Scientist: A surface that mixes greasy side chains, charges of both signs and exposed loop backbone is awkward to bind, because every polar group stripped of water needs a new partner. That is the problem at this site on the Lactobacillaceae protein CwlO.

The target sequence is MVTSIGRMAVALCELVIDTGTSLVGHSPYVWGGGRNSWSIAARQFDCSSFVRWCFANSGVFAGNVGDAVTYSQTSLGQGVPWSNIRRGDIFFMDHIGHVGIYLGGQYFLHDSPSSPTGGVGVSRLSDVVDRDDRAYAVPWYDIVDGVVRRLV

The starting minibinder is MSEESKRYIRGIEKLFESTEADGRVLSPEEEELRRYILANIDKLSKEEQSAAMHRLLVGFGIILSKEERARQ

Structure prediction before any mutation:
């Protein structure tokens, strides 16, 4: 028998994910966006403000709107080892310079100029990060930091 | 075509590329949905575009359907 707490956590993770995926293809990456009412209404976010918005819009506290930066997000919720990452966890990349929501199956939801849409998109950890220097292009899994936070 | 519509279409096409690289075989329903979106992008509202993307993400198993969520 799954506990009512366990069912609530799964349902809440799915609401967070549904909220964020509703913006795929409709929300550009805007550095500094998503920290005031104007940019939020325009659906203009960066990586960390997008993550905060997904959780906050689902009723899960994810830090103050004005302080939604990757470094403050590394202390949210419960820390779990990378090996225990699951659908709905947030994880960090590029020396804590980027954050995404893990979806399972090596997929993650994030807001990045390097995503397929150039904004809110779904990437696979094996997808190559869009860089200026193709000689050193690497998959997302090579720049994962190993920090994982479970907010639900 | 607007820049927003171009971004949406690029996202759709990349999604198909990623799932094919993952060894996924496209269903006839998924291929038909892809064609419908590409042919009708200028006539779809933002709500319709979002619903179509959601159906694709569910169809690819990237997000759960409403029924699948209820069984969790």
């Amino acid at each position: 028998m799954v506990t009512s707490i366990g069912r609530m956590a799964v349902a809440l993770c799915e609401l967070v994910i549904d909220t964020g995926t509703s913006l795929v293809g409709h929300s550009p990456y805007v550095w500094g966006g998503g920290r005031n009412s104007w940019s939020i209404a325009a659906r203009q976010f960066d990586c960390s403000s997008f993550v905060r918005w997904c959780f906050a819009n689902s009723g899960v506290f994810a830090g103050n709107v004005g302080d939604a930066v990757t470094y403050s997000q590394t202390s949210l919720g419960q820390g779990v080892p990378w090996s225990n990452i699951r659908r709905g966890d947030i994880f960090f990349m590029d020396h804590i310079g980027h954050v995404g929501i893990y979806l399972g199956g090596q997929y993650f939801l994030h807001d990045s100029p390097s995503s397929p849409t150039g904004g809110v998109g779904v990437s696979r950890l094996s997808d190559v990060v869009d860089r200026d220097d193709r000689a050193y292009a690497v998959p997302w899994y090579d720049i994962v930091d190993g920090v994982v936070r479970r907010l639900v | 075509m607007s820049e927003e519509s171009k971004r949406y279409i690029r996202g759709i096409e990349k999604l198909f590329e990623s799932t094919e690289a993952d060894g996924r075989v496209l269903s006839p329903e998924e291929e038909e949905l892809r064609r419908y979106i590409l042919a009708n992008i200028d006539k779809l509202s933002k709500e319709e575009q979002s619903a179509a993307m959601h159906r694709l993400l569910v169809g690819f198993g990237i997000i759960l359907s409403k029924e699948e969520r209820a069984r969790q």

Colleague: All the structures and binding effects here come from computational prediction, not laboratory measurement. At the start, the binder's first and third helices meet target loops, while its tail lies along a target helix.

Scientist: What does S18A/L64M do to the binder?

Colleague: It is expected to reduce affinity. Binder S18, in helix 1, only grazes target Y107 and D127, while L64, in the loop before helix 4, rests against target E14. The mutations remove a hydroxyl and swap a branched side chain for a flexible one. The design has no reliable pose, so the cause is unclear.

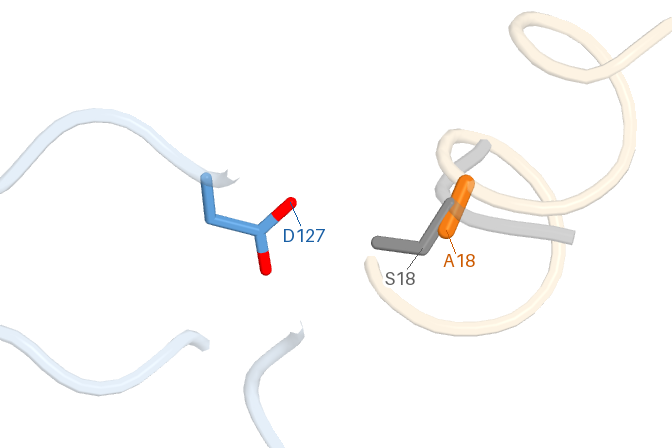
S18A near target D127, overlaid on the parent's pose, with the old side chain gray, the new one orange and target residues blue. Each close-up shows one of several predicted models, with close polar atoms joined by dashes; a bond that most other predictions lack is treated as absent in the text.

Scientist: What about L64A/R69E?

Colleague: That is expected to hurt, so the parent stays. Binder R69, in helix 4, lies against target E14 and forms a salt bridge with target D18. The new pose is uncertain, but glutamate would plausibly be repelled by those acids, and alanine offers less packing surface than L64.

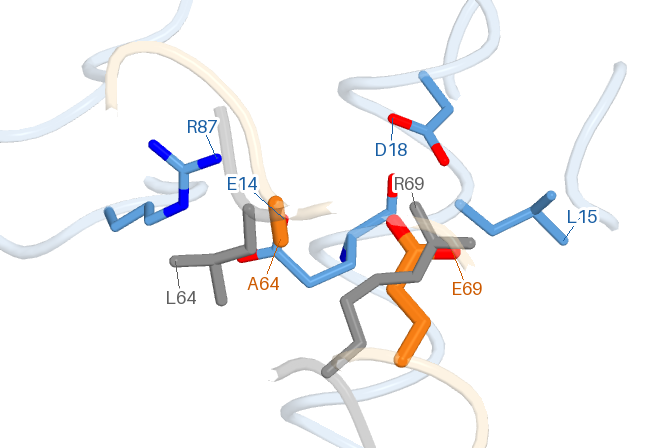
R69E and L64A overlaid on the parent's pose, with target E14, L15, D18 and R87.

Scientist: And I62V/I63V?

Colleague: Affinity is expected to fall. In this binder loop, I62 touches target Y107 and hydrogen-bonds through its backbone to target R87, while I63 touches target I17. Each valine is a carbon shorter and may fill the space less well, though no dependable pose shows it.

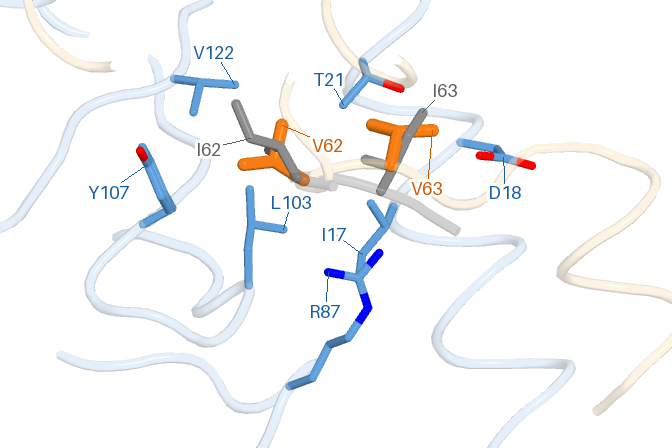
I62V and I63V beside target I17, T21, R87 and Y107.

Scientist: How does M53R/L64F fare?

Colleague: It is expected to hurt binding. Binder M53, in helix 3, sits on target V24, a nonpolar partner that cannot compensate an arginine's charge. Phenylalanine also adds bulk where binder L64 meets target E14. Either could matter, since the design's placement is unresolved.

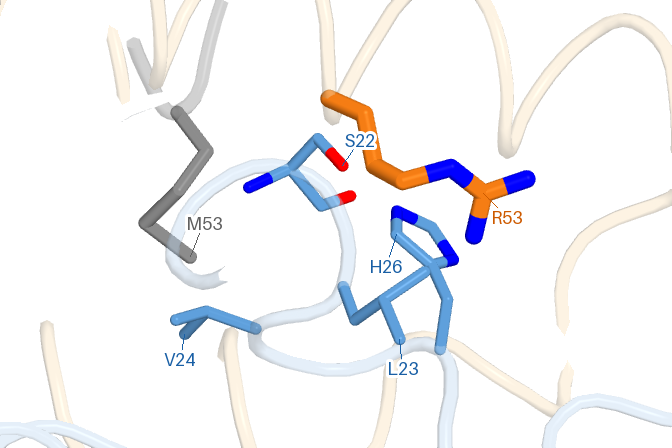
M53R overlaid on the parent's pose, near target S22, L23, V24 and H26.

Scientist: What happens with E4A/T19V?

Colleague: The pair is expected to reduce affinity. Both sit in binder helix 1, with E4 skimming target G25 and H26, and T19 skimming target Y107. Such faint contacts don't explain the result, and the design settles into no clear pose.

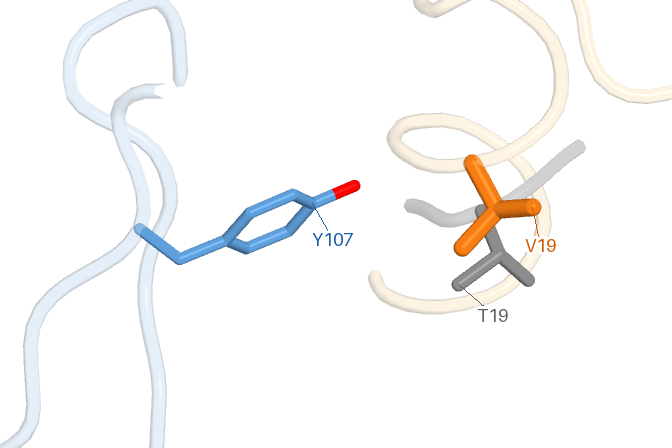
T19V next to target Y107.

Scientist: And Y8E/K46M?

Colleague: These are expected to hurt. Binder Y8, in helix 1, leans on target H26, which binder K46 in helix 3 only brushes. Trading the aromatic ring for a carboxylate may cost packing, but without a trustworthy pose I can't separate that from losing the lysine.

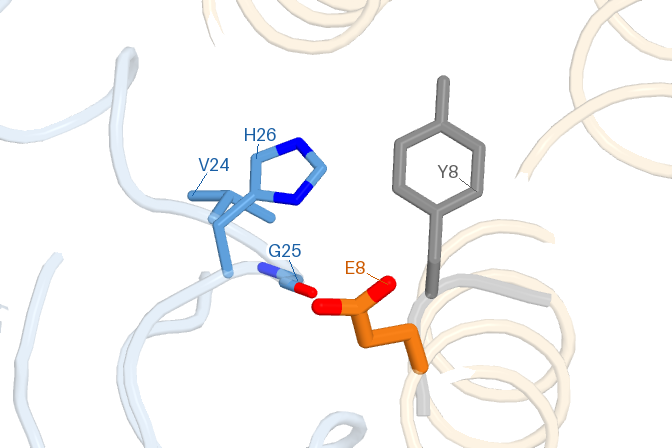
Y8E beside target V24, G25 and H26.

Scientist: What does K46E/Q49R give?

Colleague: It is expected to enhance affinity and becomes the parent. Within binder helix 3, E46 now packs against target H26, while position 49 gives up that histidine and just reaches target G25. An acid may suit histidine better than lysine does, though neither mutation appears alone. Elsewhere, binder Y8, D22 and H54 gain contacts with target T117, Y107 and T21, respectively, as binder R7, R10 and K14 lose contacts with target P116 and T117.

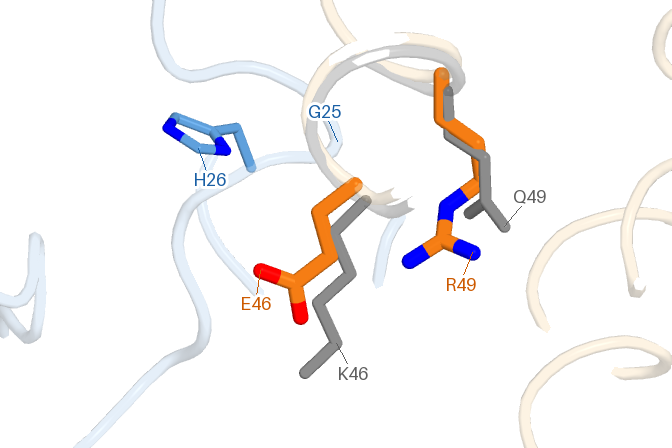
K46E and Q49R near target G25 and H26, with the old binder overlaid on the new pose.

Scientist: From that parent, what about I63N/R69Y?

Colleague: Expect a large reduction in affinity. In the parent, binder I63 rests on target T21, and R69 still pairs with target D18. Asparagine makes a hydrophobic contact polar, and tyrosine cannot form a salt bridge. Both are plausible costs, although the resulting pose is unreliable.

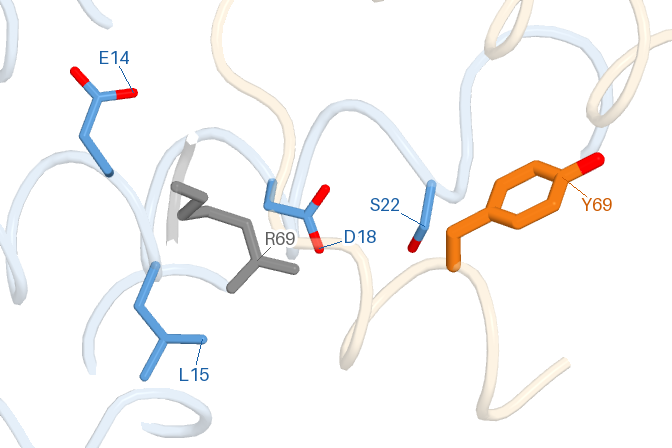
R69Y overlaid on the parent's pose, with target E14, L15, D18 and S22.

Scientist: And H54K/I62V?

Colleague: That design is expected to hurt binding. Binder H54, in helix 3, hydrogen-bonds to target D18 and lies against target T21. Lysine could complement the acid but lacks the ring's shape, and valine shortens the binder's side chain at target Y107. No firm pose distinguishes these possibilities.

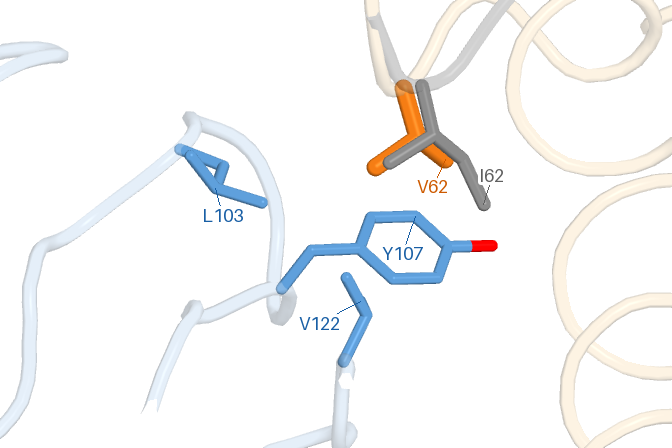
I62V beside target L103, Y107 and V122.

Scientist: How about Y8R/T19V?

Colleague: This is expected to help greatly, and both mutations carry forward. Binder Y8 lay against target G25 and T117; R8 instead hydrogen-bonds to the backbone of target P116 and packs along T117 and G118. Arginine's long reach and donor groups suit exposed carbonyls. Binder V19 replaces threonine's hydrogen bond to target Y107 with nonpolar packing. Binder I12 also gains target T117, and S18 bonds to target D127, while H54 loses its bond to target D18.

Scientist: Didn't T19V appear before?

Colleague: Yes, with E4A on a different parent, where the pair is expected to hurt. Neither design isolates the valine's contribution.

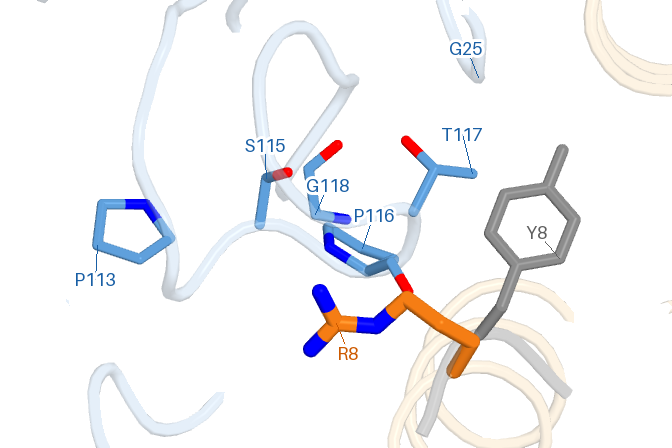
Y8R with target G25, P116, T117 and G118.

Scientist: What follows from S5D/I9A?

Colleague: A large gain in affinity is expected, making this the parent. Neither helix 1 position holds a steady target contact before or after, so the effect looks indirect. Binder R8 moves its backbone hydrogen bond from target P116 to T117, and binder R10 and K14 gain bonds to the backbone of target R131 and D130, respectively. Perhaps aspartate stabilizes the helix's start, or the smaller alanine lets the helix sit differently.

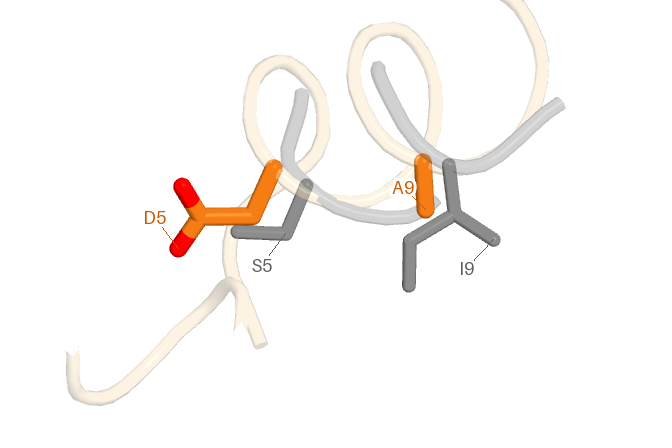
S5D and I9A, with no target residue close enough to be drawn.

Scientist: And E46Q/M53Y?

Colleague: They are expected to hurt badly. Binder Q46 keeps target H26 and adds G25. Binder Y53 retains methionine's contacts with target V24 and T117, reaches P116 and hydrogen-bonds to the backbone of V122. But binder E4 and R7 lose their hold on target R131, and R8 loses its bond to target T117. The bulkier ring may nudge helix 1 away, although the lost charge could also matter.

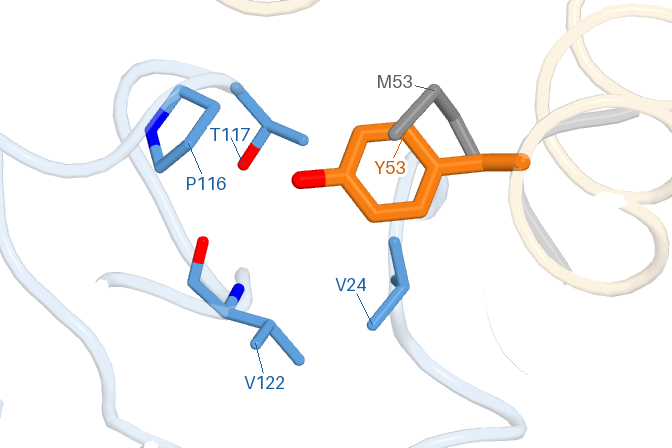
M53Y among target V24, P116, T117 and V122.

Scientist: What does L64Y/R69Y do?

Colleague: It is expected to reduce affinity. Binder Y64 keeps target E14 and adds R87, while binder Y69 lies on target E14 and L15. However, the salt bridge to target D18 disappears, and binder Q72 leaves target V10. Aromatic packing seems a poor substitute for that charge pair.

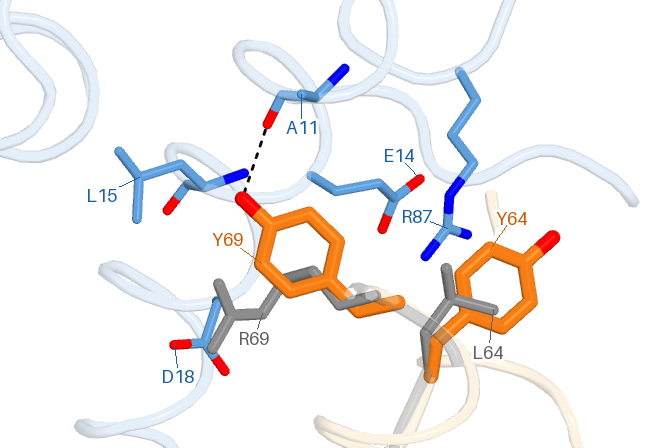
R69Y and L64Y with target E14, L15, D18 and R87.

Scientist: How about E4W/R7K?

Colleague: Binding is expected to suffer. Binder E4 formed a salt bridge with target R131, whereas tryptophan finds no steady partner. Binder position 7 exchanges packing on that arginine for a salt bridge to target D132. That new pair apparently cannot offset the losses, which include binder R10 and K14 releasing target R131, D130 and D133.

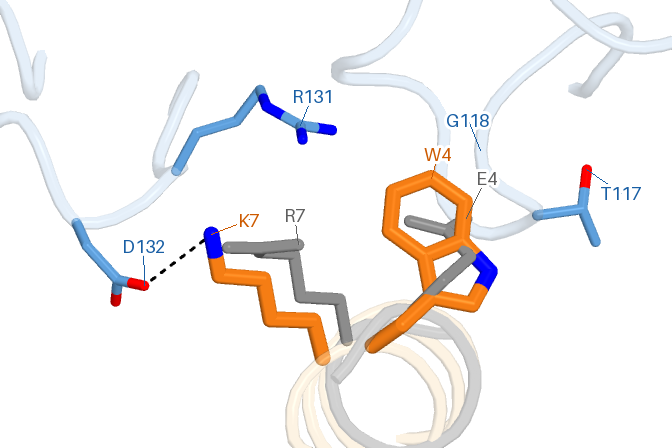
R7K and E4W near target T117, R131 and D132.

Scientist: And R24N/R49K?

Colleague: The expectation is sharply reduced affinity. Binder R24, in the loop after helix 1, lay against target Y107, and asparagine loses that contact. Binder R49, which in this parent hydrogen-bonds to the backbone of target G25, becomes a lysine that hardly reaches it. Helix 1 also loses contacts with target R131. Arginine's length and flat, donor-rich tip may matter at either position.

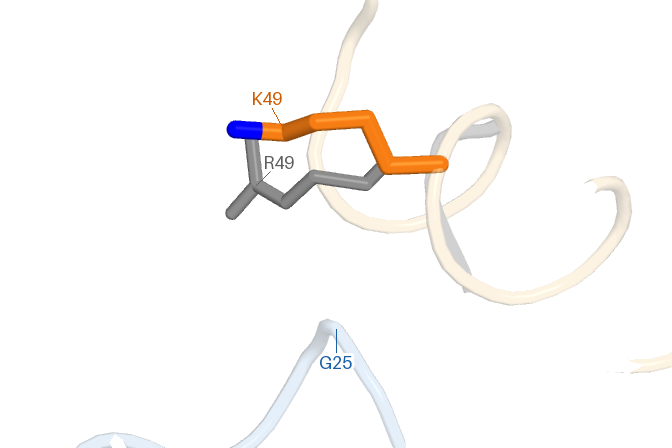
R49K beside target G25.

Scientist: What about R7A/E46F?

Colleague: That is expected to hurt substantially. Alanine removes most of the side chain that binder R7 lays against target R131, and phenylalanine puts a large neutral ring where binder E46 meets target H26. With no credible pose, these remain only candidate explanations.

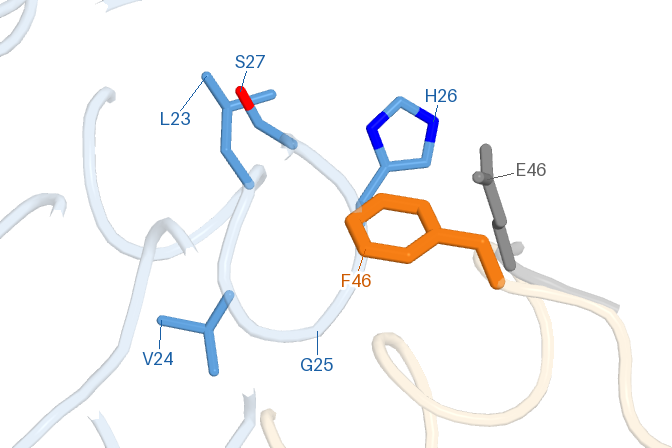
E46F overlaid on the parent's pose, near target V24, G25, H26 and S27.

Scientist: And R10Y/I62W?

Colleague: Affinity is expected to drop steeply. Binder R10 donates a hydrogen bond to the backbone of target R131, which a rigid tyrosine may struggle to reproduce. Tryptophan could crowd the spot where binder I62 meets target Y107 and R87. The pose is too uncertain to confirm either.

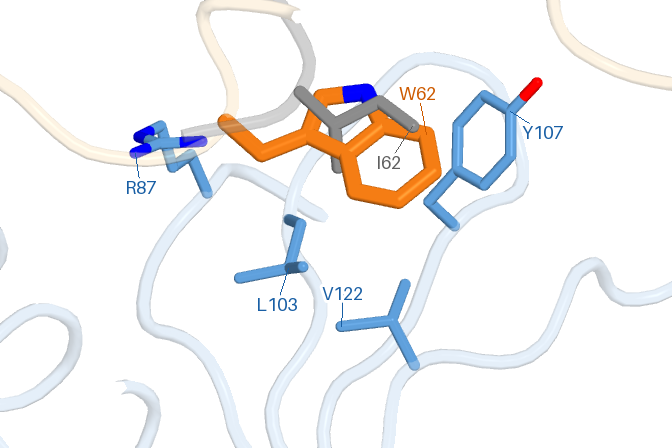
I62W among target R87, L103, Y107 and V122.

Scientist: What happens with R10E/K14E?

Colleague: These charge reversals are expected to reduce affinity. Binder E10 has no lasting contact. Binder K14 bonded to the backbone of target D130 and paired with target D133; its replacement pairs with target R131 instead, while binder E4 and R7 lose that arginine. This largely acidic loop seems to prefer positive donors at these positions.

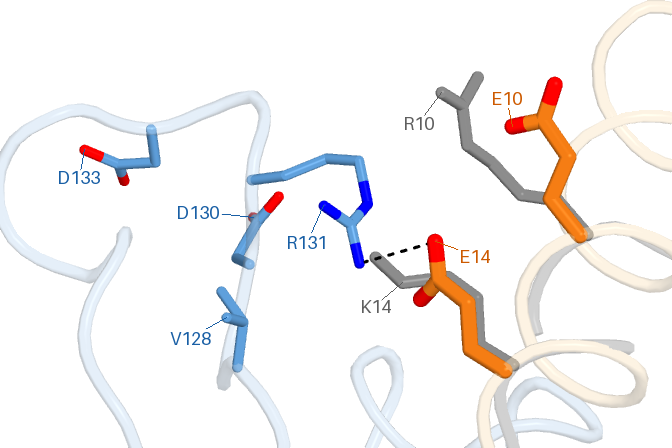
K14E and R10E facing target D130, R131 and D133.

Scientist: And R8L/R10K?

Colleague: They are expected to hurt considerably, and the pose shifts. Binder L8 cannot donate arginine's side-chain hydrogen bond to target T117 and only grazes target G25. Binder K10 loses the backbone of target R131 and merely brushes P116. Binder E4 and R7 also leave target R131, and I12 leaves target T117, suggesting that one or both arginines help position the helix.

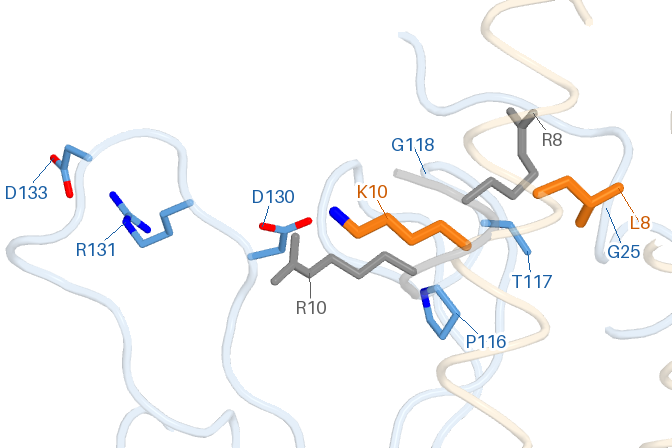
R8L and R10K near target G25, P116, T117 and R131.

Scientist: Which design is best overall?

Colleague: The one carrying S5D/Y8R/I9A/T19V/K46E/Q49R. Its interface is predicted with confidence, and it is expected to bind far more strongly than the start.

Its sequence is MSEEDKRRARGIEKLFESVEADGRVLSPEEEELRRYILANIDKLSEEERSAAMHRLLVGFGIILSKEERARQ

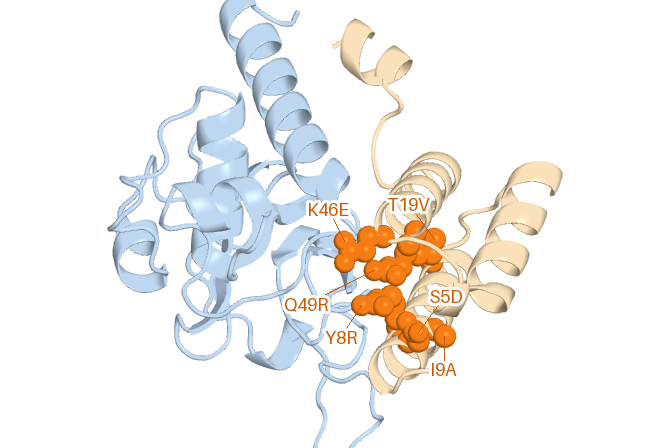
The final complex, with the target pale blue, the binder pale orange and side chains that differ from the start as orange spheres.

Scientist: So what does this target want from a binder?

Colleague: The predictions favor long, positive hydrogen-bond donors facing its loop backbone: binder R8 at target T117, R10 at target R131, K14 at target D130 and D133, and R49 at target G25. They also favor complementary charges, with binder E4, D22 and R69 meeting target R131, R124 and D18, respectively, and binder E46 beside target H26.

The preferred packing uses moderately sized nonpolar side chains: binder V19 and I62 on target Y107, M53 on target V24, I63 on target T21 and L64 against target E14. Away from the interface, the binder's D5 and A9 are favored together.

Because the mutations come in pairs, individual preferences are inferences. Still, the predictions argue against removing those charge pairs, replacing interface arginines even with lysine, trimming the loop isoleucines, or introducing bulky aromatics at binder positions 53, 62 and 64.